Student: The target is a YbjN domain-containing protein: MGFFSRLLGHDHEDDPDPSSTHDATVPDPSSTHDATVPATQAPTSELLPTPTLEPISQERLITLFDKEEWHYEIDADGDLGGRWDNGIFYFLFAGNEKEILHISSRMREEIPEECADDFKVFIEDWNRDKIWPKAYYVYTDGGQLHLHAEVNVDYEQGASDSQIMQHIHCALGTTLSLYSATMERFNIPSLDTEENDK

The starting binder is a nanobody: QVQLQESGGGLVQAGGSLRLSCAASGSTDSIDQMGWYRQAPGKQRELVAVIIAGLTRYADSVKGRFTISRDNAKNTVYLQMDSLRPEDTAVYYCNAQDYSIDYKDYWGQGTQVTVSS

Predicted starting complex, target first:
Amino acid sequence: MGFFSRLLGHDHEDDPDPSSTHDATVPDPSSTHDATVPATQAPTSELLPTPTLEPISQERLITLFDKEEWHYEIDADGDLGGRWDNGIFYFLFAGNEKEILHISSRMREEIPEECADDFKVFIEDWNRDKIWPKAYYVYTDGGQLHLHAEVNVDYEQGASDSQIMQHIHCALGTTLSLYSATMERFNIPSLDTEENDK
Amino acid sequence: QVQLQESGGGLVQAGGSLRLSCAASGSTDSIDQMGWYRQAPGKQRELVAVIIAGLTRYADSVKGRFTISRDNAKNTVYLQMDSLRPEDTAVYYCNAQDYSIDYKDYWGQGTQVTVSS
């Protein structure tokens, strides 16, 4: 069970109730579900396998991506990445134990400079109105304006394969929705008409 | 404010195919993810397939046999079910999720799929 689950409301900063969760329970770390008959799901006549929570790692993600038959690359620095539609994505690991999955992305298409002021407002509106992804802009050294996005997940307590793929699916899909919305809003033409450009 | 209407369920022999449709109406512009879940008698409701921005994800039990697709112009999601098995028998529910900060989760009333031996 992630200890963040009880404290990660969007408004927790306004209410610093330590450990208010609940859960507060400390909910049941995955573990306590095993001690309690699953009363809330009692009609199941067979026990479902308990998901095993294992550490996150690049090798583990590669195994999951191979199972999904996704096309990915390992770059010269050894980082796992890939391209989905208009997005370049990296799956990076932060934290002292590499426990934080940092899904980082950049839209391939640049933001036209004449759109810059309205685009920055669009990003602010996105971050206010949408749960995922975190959107931000970056200027390159050459002055080009790029849209970036990210989703971060703390797996300090481990995760099941299905949790990881659910988080990655959501991060990829919501980021691609951000990019599509941006390109439509600012009339930005796609750089590429083929889905699987190298 | 979103209503979901499923169609396409029915009785089919094992090895056969069905195509489910789910039409969304109302305030559909805010929908991020659409998908299908199913519930057999005496079992918990389980994910079958989801789609967001063209990216799909499937339960292991249906990979290679089922295909989800979405027509955004019609606000409709489809589930093509091939190589059906008796264990696919369930009520199939359409789901739509709005990932706005207010988060909303919408469900259809379900359509029965029965796969006979």

Where do they meet?

Tutor: Numbering each chain sequentially, the binder's CDR2 loop lies against a target helix around His169, Leu172 and Gly173. Its CDR3 forms backbone hydrogen bonds with a target loop at Asp129 and Ile131. Every structure and binding outcome here comes from prediction, not measurement.

Student: Should I expect p.Leu55Thr/p.Tyr99Phe/p.Ile101Lys in the binder to boost binding?

Tutor: No, expect a steep decline. Originally, Leu55 touches target His169 and Leu172, Tyr99 meets target Trp132, Cys170 and Thr174, and Ile101 bonds to target Asp129. This design has no reliable placement, so contacts cannot identify a culprit.

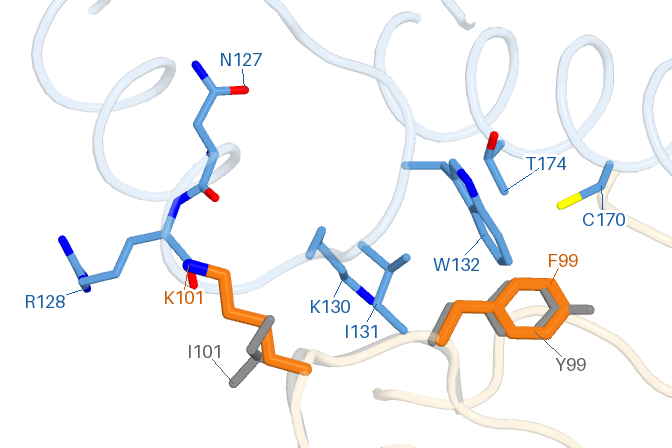
Substitutions p.Tyr99Phe/p.Ile101Lys are overlaid on the earlier pose near target Lys130 and Trp132, with old side chains gray, new ones orange and target residues blue. Throughout, dashed lines are the polar contacts of just the one model drawn; the text goes by what most predictions agree on, which may be fewer bonds.

Student: Is p.Arg57Leu better, worse or the same as the start?

Tutor: Better, by prediction, and it becomes the current lead. The binder shifts, and position 57 trades target Gln166 for Met165 while keeping His169. Leucine plausibly suits that greasy methionine better than charged arginine does.

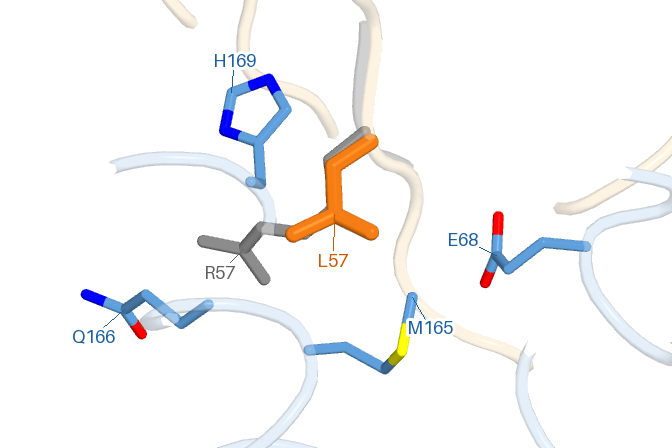
Substitution p.Arg57Leu is shown beside target Met165, Gln166 and His169.

Student: If we introduce p.Leu55Ile, should the binder improve?

Tutor: No, expect no meaningful change, so it is not kept. Isoleucine retains the backbone hydrogen bond to target His169 and adds target Trp84 and Leu176 as neighbours. Extra contacts need not mean extra affinity.

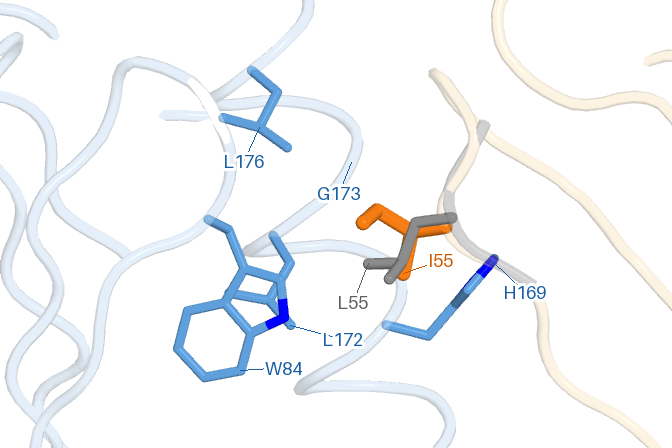
Substitution p.Leu55Ile appears among target Trp84, Leu172 and Leu176.

Student: Could p.Ile52Ser give a tighter hold?

Tutor: No, a much looser hold is predicted. Ile52 rests on target His169 and Gly173, which serine scarcely reaches. Glycine leaves the helix surface exposed, and covering it probably takes a bulky partner. New contacts elsewhere do not compensate.

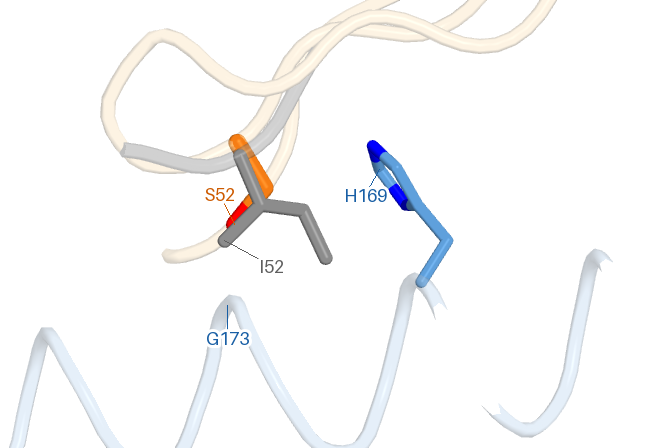
Substitution p.Ile52Ser faces target His169 and Gly173, with the old binder overlaid on the new pose.

Student: Does p.Ile52Phe/p.Leu55Ile/p.Ile101Val cost us anything?

Tutor: No, it gains predicted binding and becomes the current lead, retaining Leu57. Phe52 covers target Gly173 and Thr174, where a flat ring may fit well. Ile55 nestles among target Trp70, Trp84, Leu172 and Leu176, while Val101 keeps the backbone bond to target Asp129 and also touches Lys130.

As the binder shifts, its Gln33 hydrogen-bonds to target His169 and its Tyr37 meets target Pro29, though its Asp32 loses a salt bridge to target Lys130. No single substitution can take the credit.

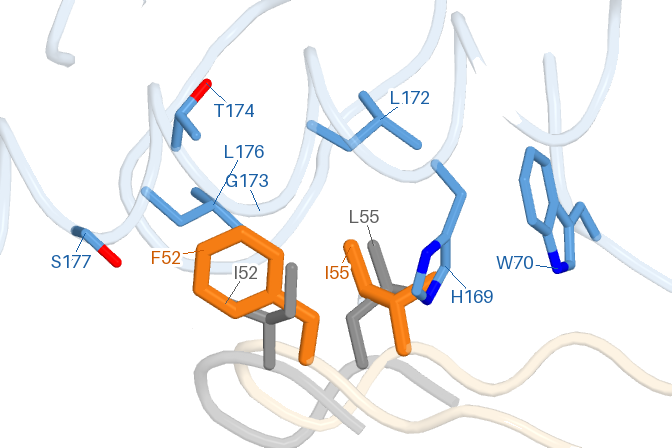
Substitutions p.Ile52Phe/p.Leu55Ile are shown with target Trp70, Gly173, Thr174 and Leu176.

Student: Should I expect a boost from p.Phe52Tyr/p.Leu57Ser/p.Tyr99Asn?

Tutor: No, expect a large decline. Tyr52 still covers target Gly173, but Ser57 loses target Glu68 and Met165. Asn99 adds hydrogen bonds to the target loop while giving up Val26, Cys170 and Thr174 on the target. Those bonds apparently cannot replace the lost packing.

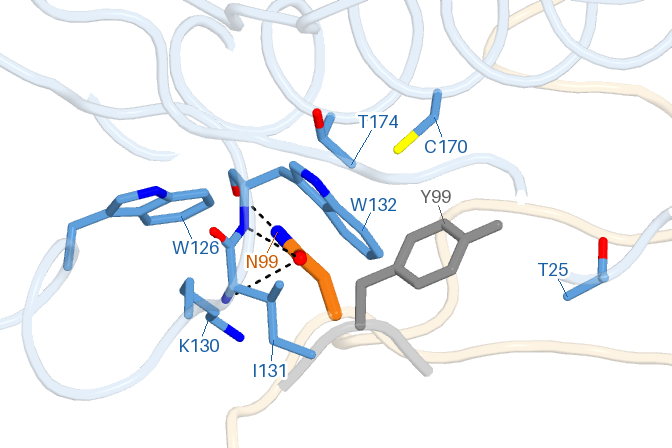
Substitution p.Tyr99Asn appears near target Ile131, Trp132 and Cys170.

Student: How does p.Ala53Ser/p.Leu57Gly/p.Ser100Thr compare with the current lead?

Tutor: Far worse in prediction, with no dependable pose. In the lead, Ala53 touches target Leu176 and Ser100 grazes the target loop. Glycine removes the side chain lying against target Met165 and His169, a plausible but unisolated cause.

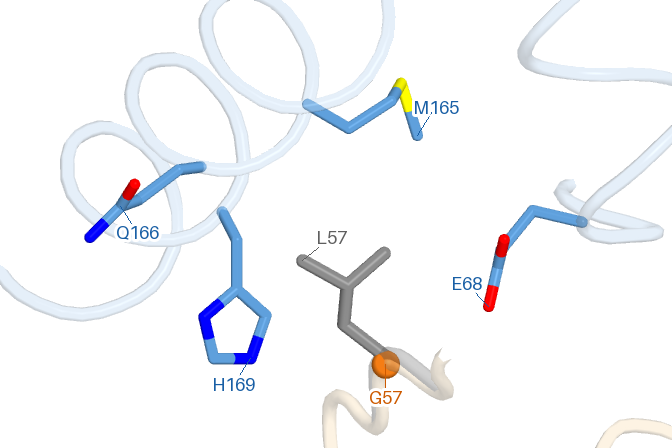
Substitution p.Leu57Gly is overlaid on the earlier pose beside target Glu68, Met165 and His169.

Student: Would introducing p.Tyr103Gln improve the binder?

Tutor: No, expect a sharp drop. Tyr103 spans target Pro27 and Ile131, whereas glutamine keeps only Ile131. The binder moves and also loses contacts with target Pro29, Trp70 and Glu68, suggesting that the ring helps steady the whole arrangement.

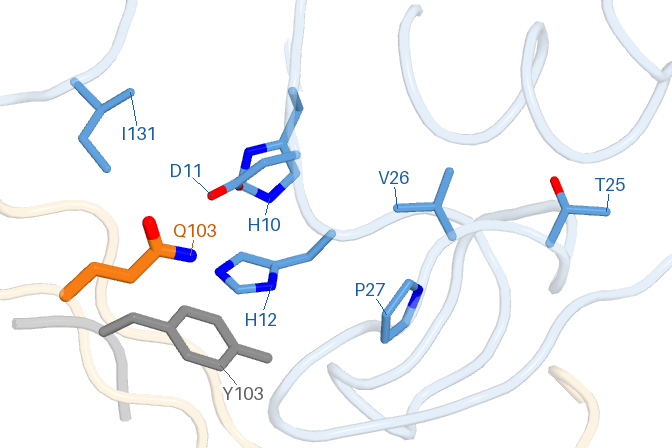
Substitution p.Tyr103Gln is shown near target Pro27 and Ile131.

Student: Could p.Phe52Leu/p.Thr56Leu/p.Ser100Glu tighten the hold?

Tutor: No, the computed hold is far looser. Binder Thr56 and Ser100 only brush the target, so losing the ring over target Gly173 and Thr174 is a natural suspect. Without a trustworthy pose, that remains a guess.

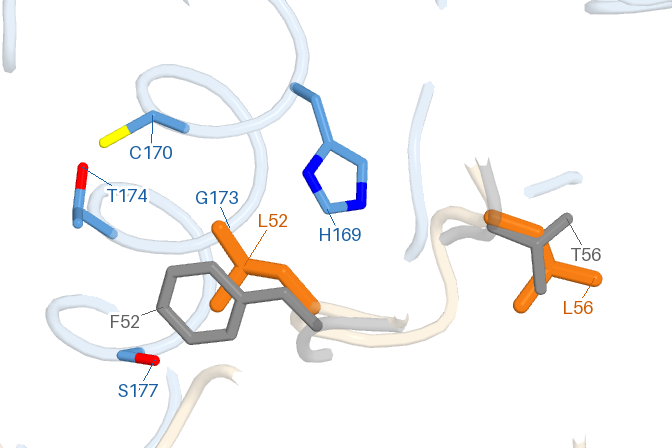
Substitutions p.Phe52Leu/p.Thr56Leu are overlaid on the earlier pose near target His169, Gly173 and Thr174.

Student: Is there a cost to p.Tyr103Trp?

Tutor: Yes, predicted binding falls. Tryptophan keeps target Ile131 but misses Pro27, and binder Tyr37 leaves target Pro29. The loss is smaller than with glutamine, so an aromatic ring may help, with tyrosine's shape fitting better.

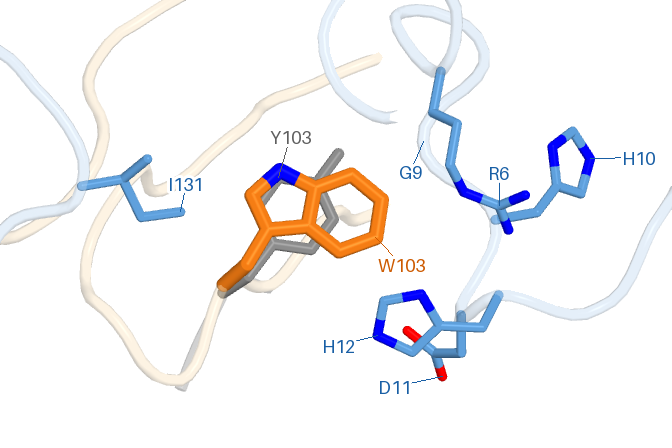
Substitution p.Tyr103Trp appears near target His10 and Ile131, with the old binder overlaid on the new pose.

Student: Is p.Asp29Ser/p.Ile55Leu/p.Gln97Lys likely to boost binding?

Tutor: No, expect a decline. Binder Ser29 and Lys97 make no lasting contact, and Leu55 loses target Trp70, Trp84 and Leu176. Leucine and isoleucine are about equal in the earlier comparison, so either the surroundings now matter or the other substitutions contribute.

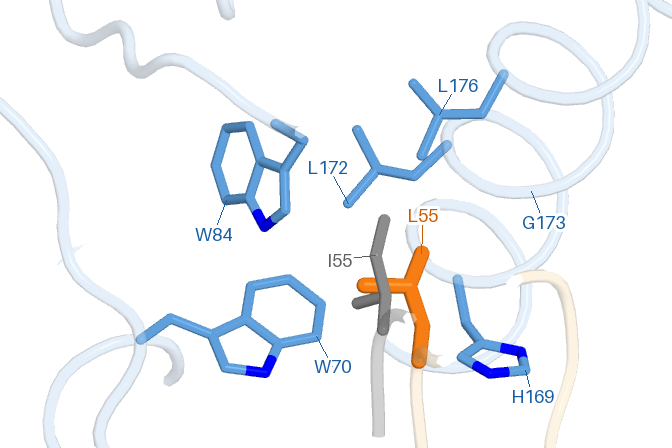
Substitution p.Ile55Leu is shown among target Trp70, Trp84 and Leu172.

Student: Is the p.Gln33Ile/p.Phe52Leu/p.Tyr99Ile design better, worse or the same?

Tutor: Much worse, as modelled. Ile33 cannot make glutamine's hydrogen bond to target His169, Leu52 loses target Thr174, and Ile99 merely skims the target loop, without the backbone bond to Ile131. A new salt bridge from binder Asp105 to target Arg6 does not rescue it.

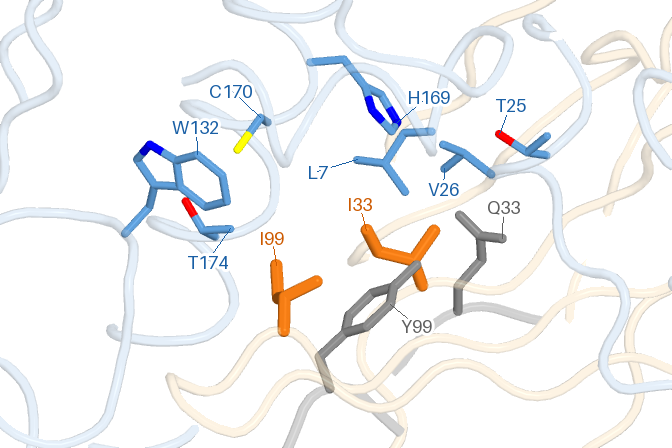
Substitutions p.Gln33Ile/p.Tyr99Ile appear with target Trp132, His169 and Thr174.

Student: If we introduce p.Asp32Glu/p.Ile51Leu/p.Ser100Asp, should we expect improvement?

Tutor: No, expect a large decline, even though Asp100 gains a salt bridge to target Lys130. Binder positions 32 and 51 remain marginal, while Gln33 leaves target His169 and Tyr37 leaves target Pro29. Those losses may outweigh the charge pair, but their cause is unclear.

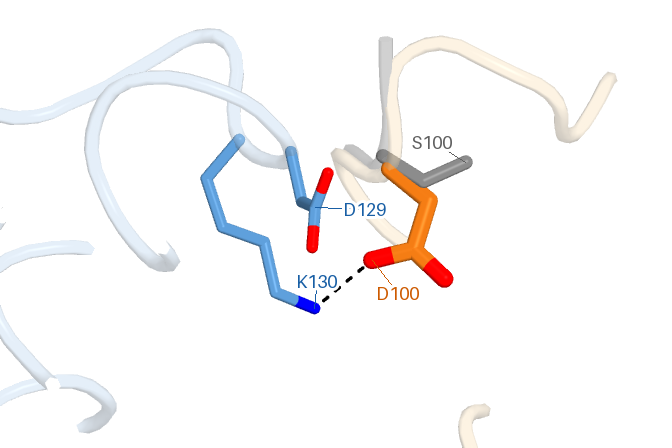
Substitution p.Ser100Asp is shown beside target Asp129 and Lys130.

Student: Could p.Leu57Arg/p.Tyr99Asp/p.Val101Ile grip more tightly?

Tutor: No, the predicted grip is far weaker, and no credible pose emerges. Two substitutions restore starting residues. The third puts a short, charged side chain where tyrosine meets target Val26, Trp132 and Cys170, probably a poor match for that nonpolar patch.

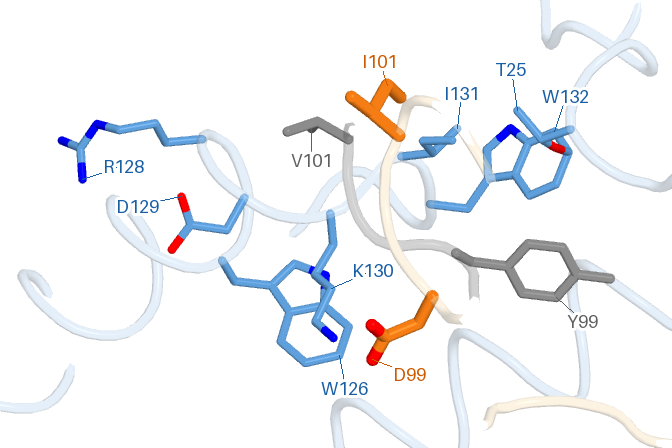
Substitutions p.Tyr99Asp/p.Val101Ile are overlaid on the earlier pose near target Asp129, Ile131 and Trp132.

Student: Does p.Ile51Gln/p.Phe52Asn/p.Thr56His cost any binding?

Tutor: Yes, a loss is predicted. Binder positions 51 and 56 stay peripheral, while Asn52 keeps target Gly173 but loses Thr174. The binder shifts, and its Ile55 parts from target Trp70. This fits a preference for nonpolar bulk at 52 without proving it.

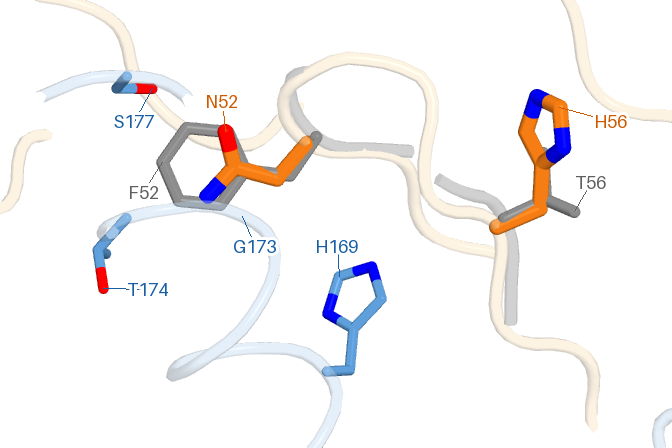
Substitutions p.Phe52Asn/p.Thr56His appear near target Gly173 and Thr174, with the old binder overlaid on the new pose.

Student: Should I expect p.Ile55Lys to strengthen binding?

Tutor: No, expect a severe decline. Ile55 occupies a pocket lined by target Trp70, Trp84, Leu172 and Leu176. Burying a charge there is probably costly, although this design cannot be placed with confidence.

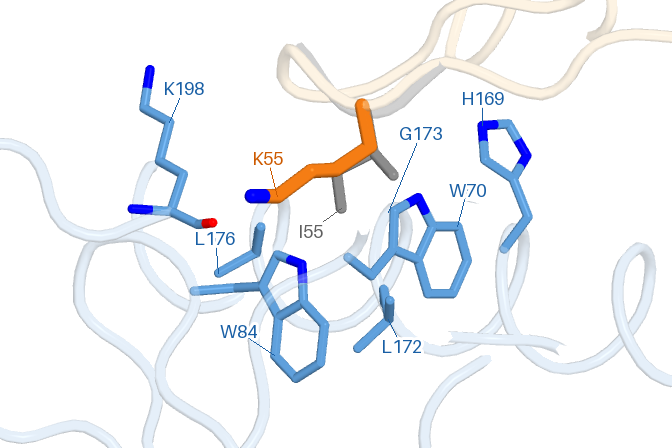
Substitution p.Ile55Lys is overlaid on the earlier pose among target Trp70, Trp84 and Leu176.

Student: Is p.Tyr58Phe better, worse or the same as the current lead?

Tutor: About the same in prediction, so the lead stays. Position 58 bonds to target Glu68 through its backbone, which presumably makes the hydroxyl dispensable. Binder Tyr37 loses target Pro29 here too, so that contact alone seems unlikely to explain the other declines.

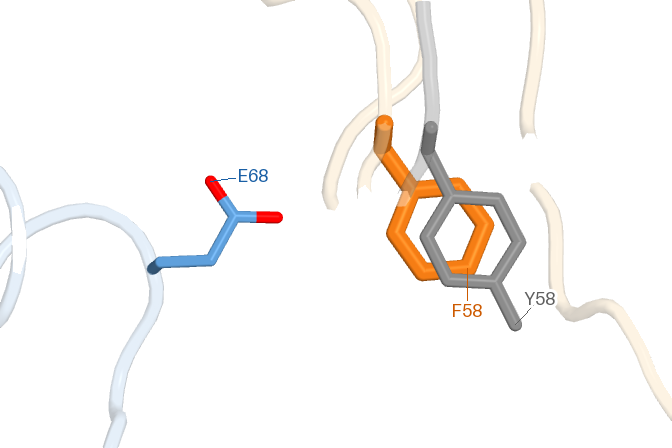
Substitution p.Tyr58Phe is shown beside target Glu68.

Student: Which design is best overall?

Tutor: The one carrying p.Ile52Phe/p.Leu55Ile/p.Arg57Leu/p.Ile101Val, predicted to bind far better than the start: QVQLQESGGGLVQAGGSLRLSCAASGSTDSIDQMGWYRQAPGKQRELVAVIFAGITLYADSVKGRFTISRDNAKNTVYLQMDSLRPEDTAVYYCNAQDYSVDYKDYWGQGTQVTVSS

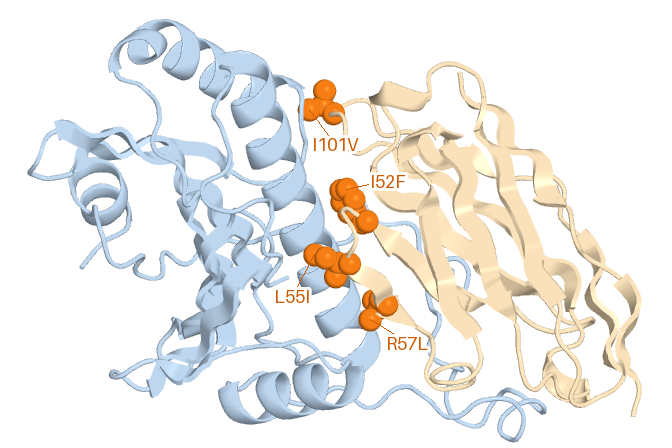
The final complex shows the target in pale blue and the binder in pale orange, with side chains that differ from the start as orange spheres.

Student: What does this target want from a binder?

Tutor: The predictions favor a nonpolar CDR2 face against the helix: a bulky residue such as Phe52 over target Gly173, isoleucine or perhaps leucine at 55 beside the target's tryptophans, and Leu57 against target Met165. In CDR3, they favor Tyr99 against target Trp132 and Tyr103 across target Pro27 and Ile131, with backbone bonds from binder positions 99 and 101 to the target loop. Binder Gln33 adds a hydrogen bond to target His169.

They argue against a small polar residue at 52, lysine at 55, and glutamine or tryptophan at 103. Less directly, the combined substitutions warn against shrinking 57 or 99, and against giving up close packing for an extra hydrogen bond or salt bridge.